Researcher: The target is a ROK family protein from Nocardia: MTVLALEIGAAGFAASRVAAGIGTRDIRRIPVPADGVWDACRDLLLDVAGDDEITAVGIACPSPIDRSGGVVAPAGITQWHGGFGIVAAVRRLFPVAIVRMASDGLCLTLAE

The starting antibody Fv, with heavy (H:) and light (L:) chains each numbered sequentially, is: VH: EVQLVESGGVLVKPGGSLKLSCAASGFTFDRYLMSWVRQTPEKRLEWVATIRPDGGESYYTDDVKGRFTVSRDNARNNLFLQMSHLRSEDTGIYYCSRLRNSPVFDFWGRGTTLTVSS VL: DIQMTQSPTSLSVSVGETVTITCRISENDTDYLAWYQQKEGKSPQLLVYATSRLADGVPSRFSGSGSGTQYSLKINSLQSEDFGNYYCQHYSGLLFTFGGGTKVEIK

Predicted structure:
């Protein structure tokens, strides 16, 4: 059972595997690229997932447009200003996982 | 070690019915999407059906809708394909396959051969 | 309806040559293309997923690339074990489509 955490922010994307008691170790980060923003985010998630079966993905973003619909438009990501369906995109990538936007977010950066 | 072993392929007349089986081992079966993919005599690959881990939803290529039903027994690690109203164009090797991230068919069985002929 | 055109249908090549196989998709709404190898008498095996990522154990002489409607599989310095059939695969909404296949055979 492997759970992923994805944090979307102005500085870019951060992702890690999450297990009980592990916290923020082994976080991978990328900046927001000029082009192919979803492609870069997808590759980050696949790198963190490896060959593991992913059963859940938690997504944190400070400014969702529609939390229940899983649509975000973060200020630092110009390609997504019209809204990006991040939950749908992640669900396509991991079709058996429960994908949710977290109310409080995962605080991946605070533990550093 | 992941293993997928298909069985039940035989010669059947057009209009007939047949149930294929796939025994799975070496992984947590009830956590994966499972699929049937067939290969025609002309060597083309055709996706047939996919079933979700809990068996709650199934997806079919248009050509087989209403004729084929995919099912699974998670207690026994078995995948099934119930086929009816078989046609000559259903002839081929039927593979059981596991899906994983991105998603892709990451393990394939050896296949079982179905021939639909008079 | 996604239409996929895989080309060429067959290749006759010598060991050491570079091979490129292409897959064209009728719609520009996919970001998940995979490639499979099938040796004679065997089941297909995954080579490339997510367009360009190699499956475990696949030699680095294989590479995938592409975006939008056009994708390629390249085999640098083909080896004798590389002869066989190659298929691309597209995914949309838990529906899967395979290319028509490319037979790579010894010249």

Modeller: All structures and binding effects here are computed, so experiments might show something different.

Researcher: Is L:A50P a change I'd regret ordering?

Modeller: No, it improves predicted binding and becomes the incumbent. In CDR-L2, alanine only grazes target L46, whereas proline rests against both R42 and L46, probably covering that helix better. Farther off, H:N101 and H:S102 gain hydrogen bonds to the target backbone, while H:Y32 and H:L33 lose packing.

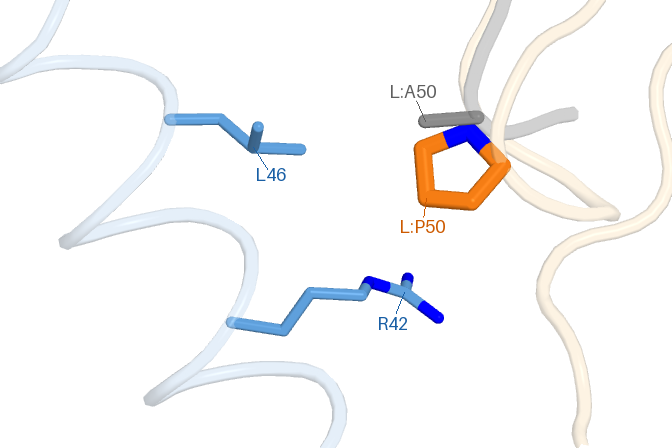
L:A50P beside target R42 and L46, with the old side chain gray, the new one orange and target residues blue. Only one of the repeated predictions is pictured each time, with dashes for its possible hydrogen bonds; a bond that most other predictions lack is treated as absent in the text.

Researcher: Does H:Y32R + H:N101L + L:T30L + L:R53M weaken or strengthen the grip?

Modeller: It weakens the predicted grip. In CDR-H3, H:L101 cannot make asparagine's hydrogen bonds to the backbone of target G50 and D52, and L:M53 gives up salt bridges to target D43 and D47. These polar losses plausibly outweigh L:L30's new packing against target R92, though no change is isolated.

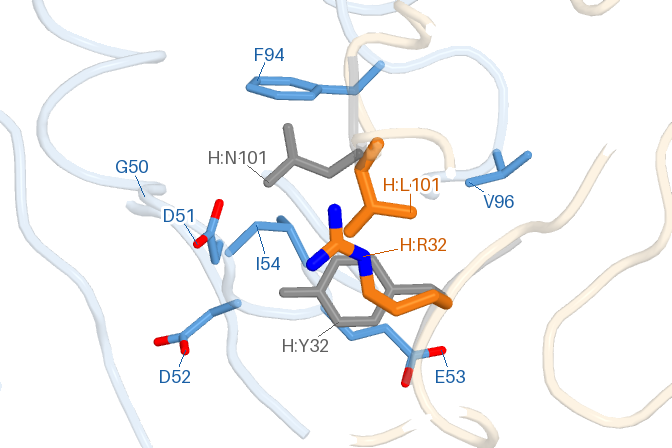
H:N101L and H:Y32R with target G50 through I54, F94 and V96.

Researcher: Is H:R31E + L:Y49T a stronger binder than the incumbent?

Modeller: No, it is predicted to be far weaker. H:E31 in CDR-H1 puts a negative charge near target E53, while the smaller framework residue L:T49 no longer brushes target L93. H:S102 also loses its hold on L93. Repulsion and poorer packing could both contribute.

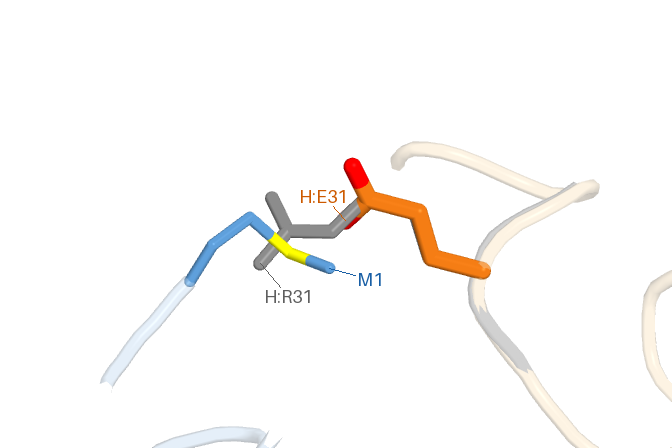
H:R31E near target M1, with the old binder laid onto the new pose.

Researcher: Does H:R31N + H:P53A make the binder stick better?

Modeller: Yes, modelled binding improves, and both changes carry forward. The old residues hardly reach target E53. Now H:N31 bonds to it backbone to backbone, and H:A53 in CDR-H2 adds packing and a backbone hydrogen bond, perhaps using the amide hydrogen that proline lacks. H:R52 also gains a salt bridge to E53.

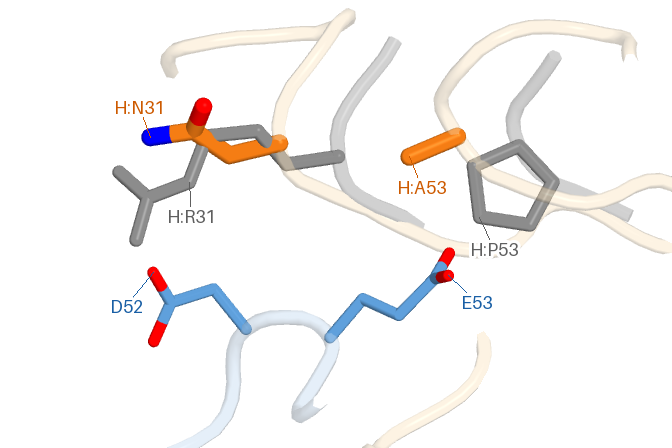
H:R31N and H:P53A beside target D52 and E53.

Researcher: Would I regret ordering H:A53R + L:D29Y?

Modeller: Probably; predicted binding gets much worse. H:R53 forms a salt bridge with target E53, but the bridge from H:R52 and the backbone bonds from heavy positions 31 and 53 disappear. L:Y29 also loses a bond to target R92. One new charge pair seems a poor substitute for that network.

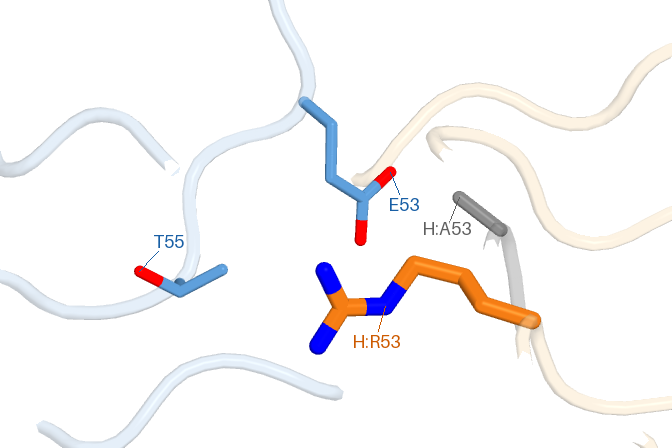
H:A53R with target E53 and T55.

Researcher: Does H:R98K + H:N101Y + L:D29S + L:Y32G tighten or loosen the grip?

Modeller: It loosens the computed grip greatly. Glycine in CDR-L1 removes L:Y32's hydrogen bond to target W38 and its packing against R42, R92 and L93. H:Y101 still makes extensive contact, but the bonds around target E53 are lost, and H:K98 and L:S29 have no steady partner. The blame cannot be divided.

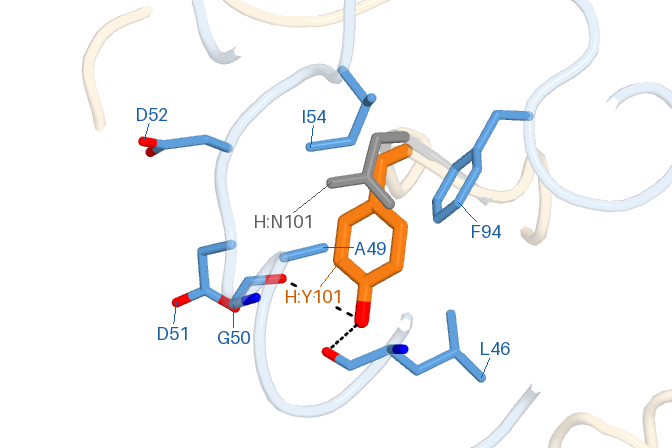
H:N101Y among target L46, A49 through D52, I54 and F94.

Researcher: Is the H:S102I mutant stronger than the incumbent?

Modeller: No, far weaker in the prediction. This CDR-H3 serine bonds to the backbone of target L93 and lies against L93 and F94. Isoleucine reaches target L46 but loses that bond, while neighbouring H:R100 and H:N101 lose packing along target D51 to E53. Its branched bulk may displace the binder's loop.

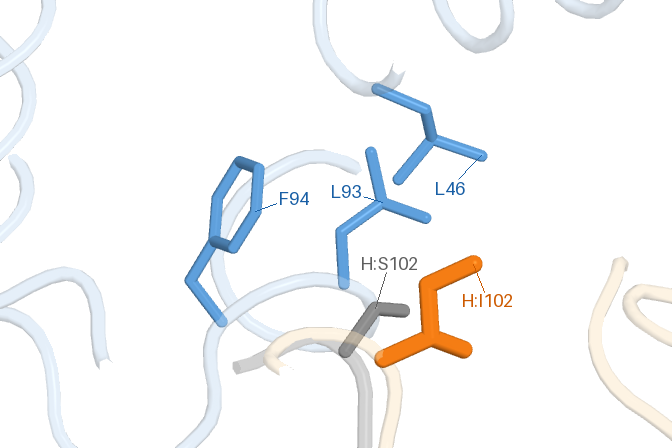
H:S102I with target L46, L93 and F94.

Researcher: Does H:Y32H + H:S102A help the binder stick?

Modeller: Yes, predicted binding improves, making this the incumbent. Where tyrosine only packs, H:H32 hydrogen-bonds to both the backbone and side chain of target D51. H:A102 keeps contact with target L93 without serine's bond. That bond therefore looks dispensable in this pairing, which points to size as isoleucine's problem.

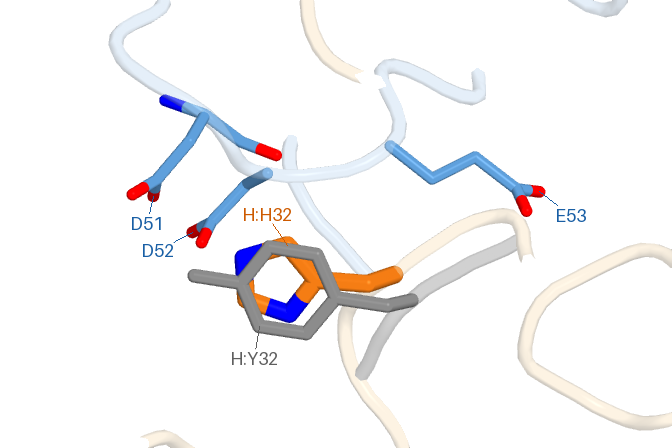
H:Y32H beside target D51, D52 and E53.

Researcher: Is L:T30D + L:S92K an order I'd regret?

Modeller: Not really; expected binding is about the same, and the incumbent stays. Threonine leans on target R92, while L:D30 only skims it, forming no salt bridge despite the opposite charge. Light position 92, in CDR-L3, has no steady target contact with either side chain.

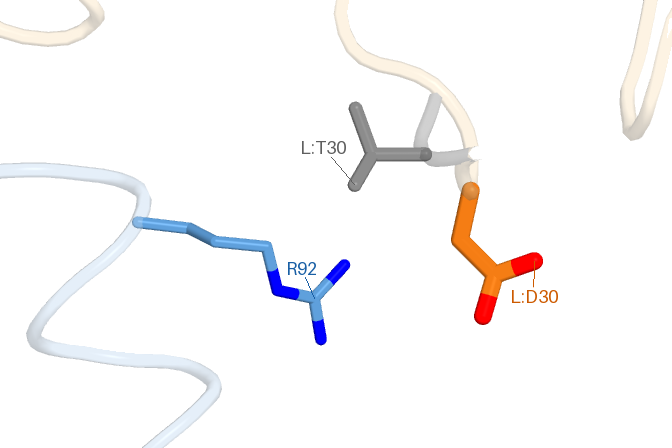
L:T30D near target R92.

Researcher: Does H:N101I + L:T30D weaken or strengthen the hold?

Modeller: It sharply weakens the modelled hold. H:I101 touches target L46 and F94 but cannot supply asparagine's bonds to the G50 and D52 backbone. H:H32 also loses its bond to the side chain of target D51, and L:D30 again only skims target R92.

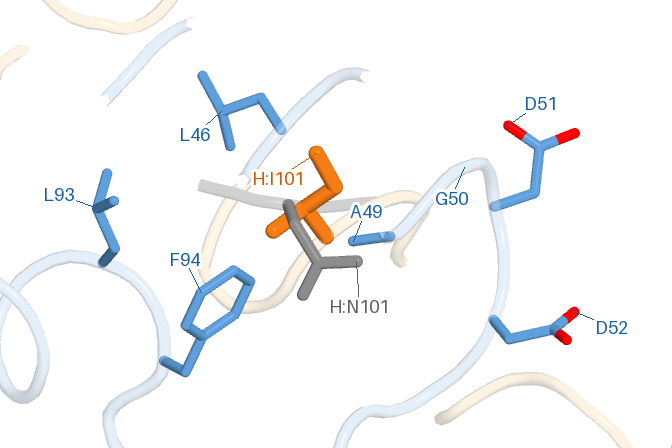
H:N101I among target L46, A49 through D52, L93 and F94.

Researcher: Is H:L33Q + L:Y32L stronger than the incumbent?

Modeller: No, it is predicted to be weaker. H:Q33 adds contact with target V96, but L:L32 keeps only target L93, losing the W38 hydrogen bond and the R92 packing. As with glycine there, losing tyrosine's ring and hydroxyl is a likely cost, though neither mutant isolates it.

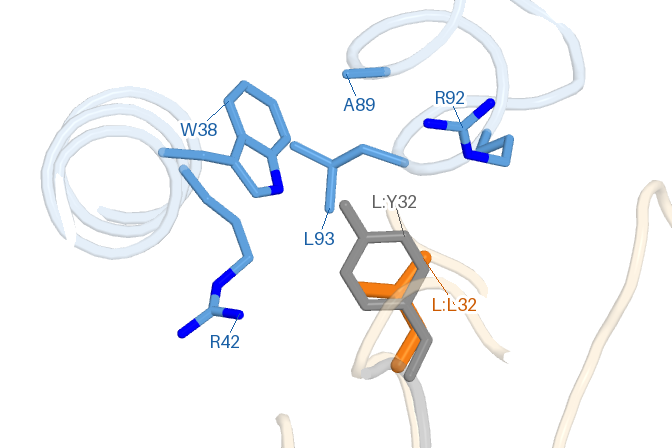
L:Y32L with target W38, R42, A89, R92 and L93.

Researcher: Does L:T30D alone make the binder stick better?

Modeller: No, computed binding stays roughly where it is, so threonine remains. Its packing against target R92 appears to matter little. This also points to H:N101I as the cause of the large drop when those changes are paired.

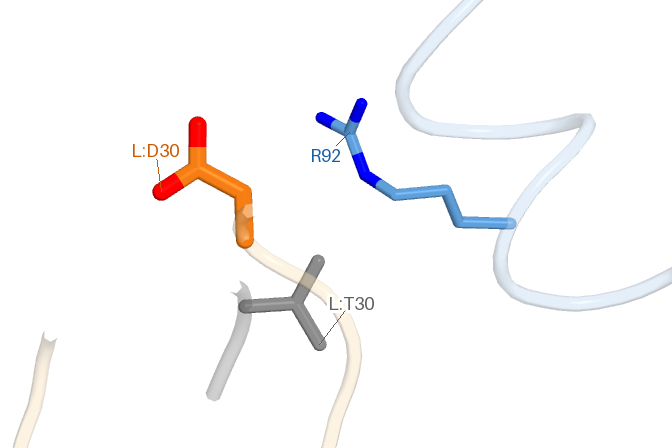
L:T30D beside target R92.

Researcher: Would I regret ordering H:R52K + L:D29S?

Modeller: Probably; predicted binding gets worse. H:K52 keeps the charge but loses the salt bridge to target E53 and the packing against V96, suggesting that arginine's reach and shape matter. L:S29 gives up only a faint contact with target R92.

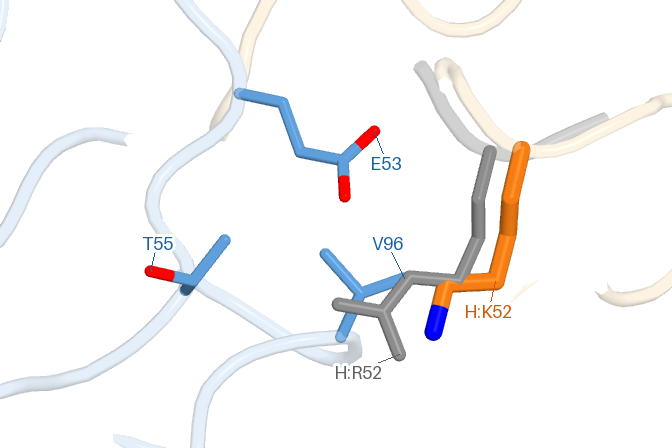
H:R52K with target E53, T55 and V96.

Researcher: Does H:V104S + L:P50A + L:S52D + L:L94M weaken or strengthen the grip?

Modeller: It strengthens the predicted grip, and all four carry forward. L:D52 makes a new salt bridge to target R42, and the restored L:A50 trades proline's packing for a backbone hydrogen bond to the same arginine. L:M94 covers target P95 and V96 as leucine does, and H:S104 has no steady contact. Engaging R42 is a plausible explanation, but the credit belongs to the set.

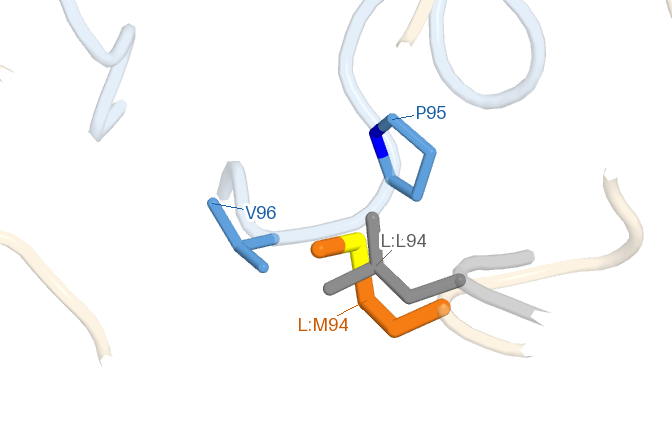
L:L94M beside target P95 and V96.

Researcher: Is H:A53G + H:D106N a stronger binder than the incumbent?

Modeller: No, it is predicted to be equivalent and is not kept. H:G53 retains the backbone bond to target E53 without alanine's packing. H:N106 replaces a like-charge approach to target D51 with a hydrogen bond, but H:H32 loses one to D51, possibly cancelling the benefit.

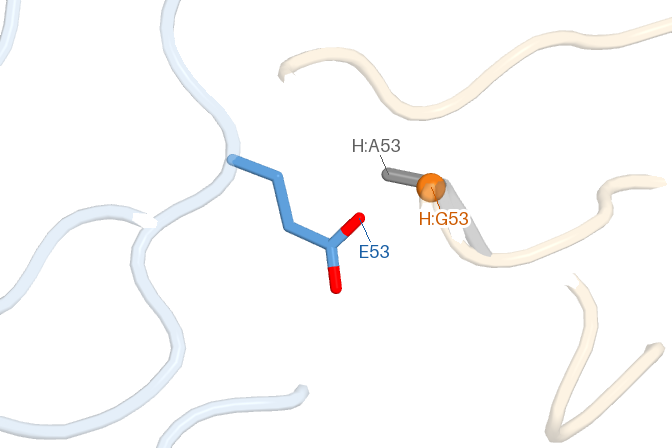
H:A53G beside target E53.

Researcher: Does H:R100F + L:R53K make it stick better?

Modeller: No, modelled binding worsens. H:F100 still lies against target D51 but loses the hydrogen bond to the G50 backbone. L:K53 keeps the salt bridge to target D43 while losing D47 and L46. Arginine's broader head probably spans that helix better, although either change could be responsible.

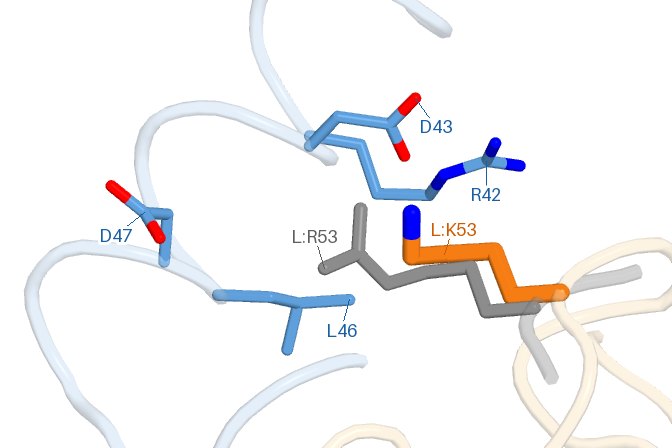
L:R53K with target R42, D43, L46 and D47.

Researcher: Is H:Y59F + H:D106S something I'd regret ordering?

Modeller: Not really; predicted binding is essentially unchanged, and the incumbent stands. Either ring at heavy position 59 meets target V96, so the hydroxyl seems unnecessary. H:S106 removes a negative charge near target D51, and H:R100 gains a salt bridge there, but H:H32 and H:R100 each lose a hydrogen bond.

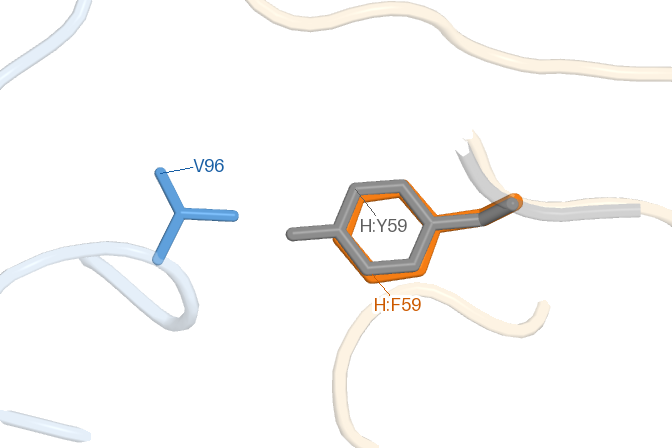
H:Y59F beside target V96.

Researcher: Which design comes out best overall?

Modeller: The one carrying H:R31N + H:Y32H + H:P53A + H:S102A + H:V104S + L:S52D + L:L94M. It is predicted to bind far better than the start, with a confidently modelled interface. Its sequence is: VH: EVQLVESGGVLVKPGGSLKLSCAASGFTFDNHLMSWVRQTPEKRLEWVATIRADGGESYYTDDVKGRFTVSRDNARNNLFLQMSHLRSEDTGIYYCSRLRNAPSFDFWGRGTTLTVSS VL: DIQMTQSPTSLSVSVGETVTITCRISENDTDYLAWYQQKEGKSPQLLVYATDRLADGVPSRFSGSGSGTQYSLKINSLQSEDFGNYYCQHYSGMLFTFGGGTKVEIK

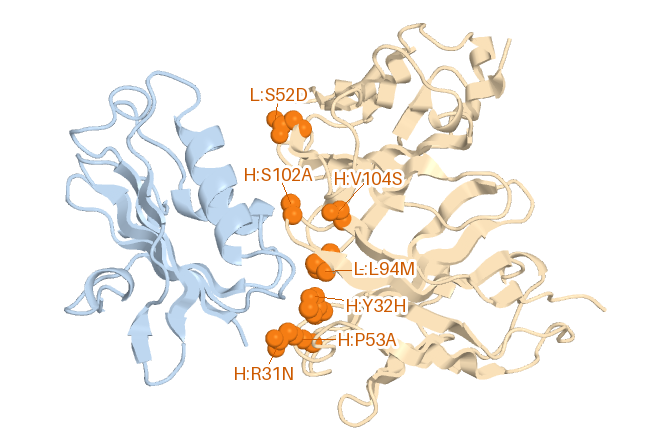
The whole final complex, with the target pale blue, the binder pale orange and side chains that differ from the start as orange spheres.

Researcher: What does this target want from a binder?

Modeller: The predictions favor well-placed polar partners for the target's acidic loop, G50 to E53. H:N101 and H:R100 bond to its backbone, H:H32 engages D51, and H:N31, H:R52 and a small residue at heavy position 53 surround E53.

On the target's helices, they favor complementary charges, with L:D52 facing R42 and L:R53 spanning D43 and D47, along with the ring and hydroxyl of L:Y32 near L93 and W38. The target's L93 to V96 stretch suits nonpolar contact from a small H:A102, H:P103, L:M94 and an aromatic ring at heavy position 59.

They disfavor branched bulk at heavy position 102. With less certainty, since the changes come in combinations, they also disfavor hydrophobic replacements for H:N101, shrinking L:Y32, crowding target E53 or placing an acid beside it, and substituting lysine for H:R52 or L:R53.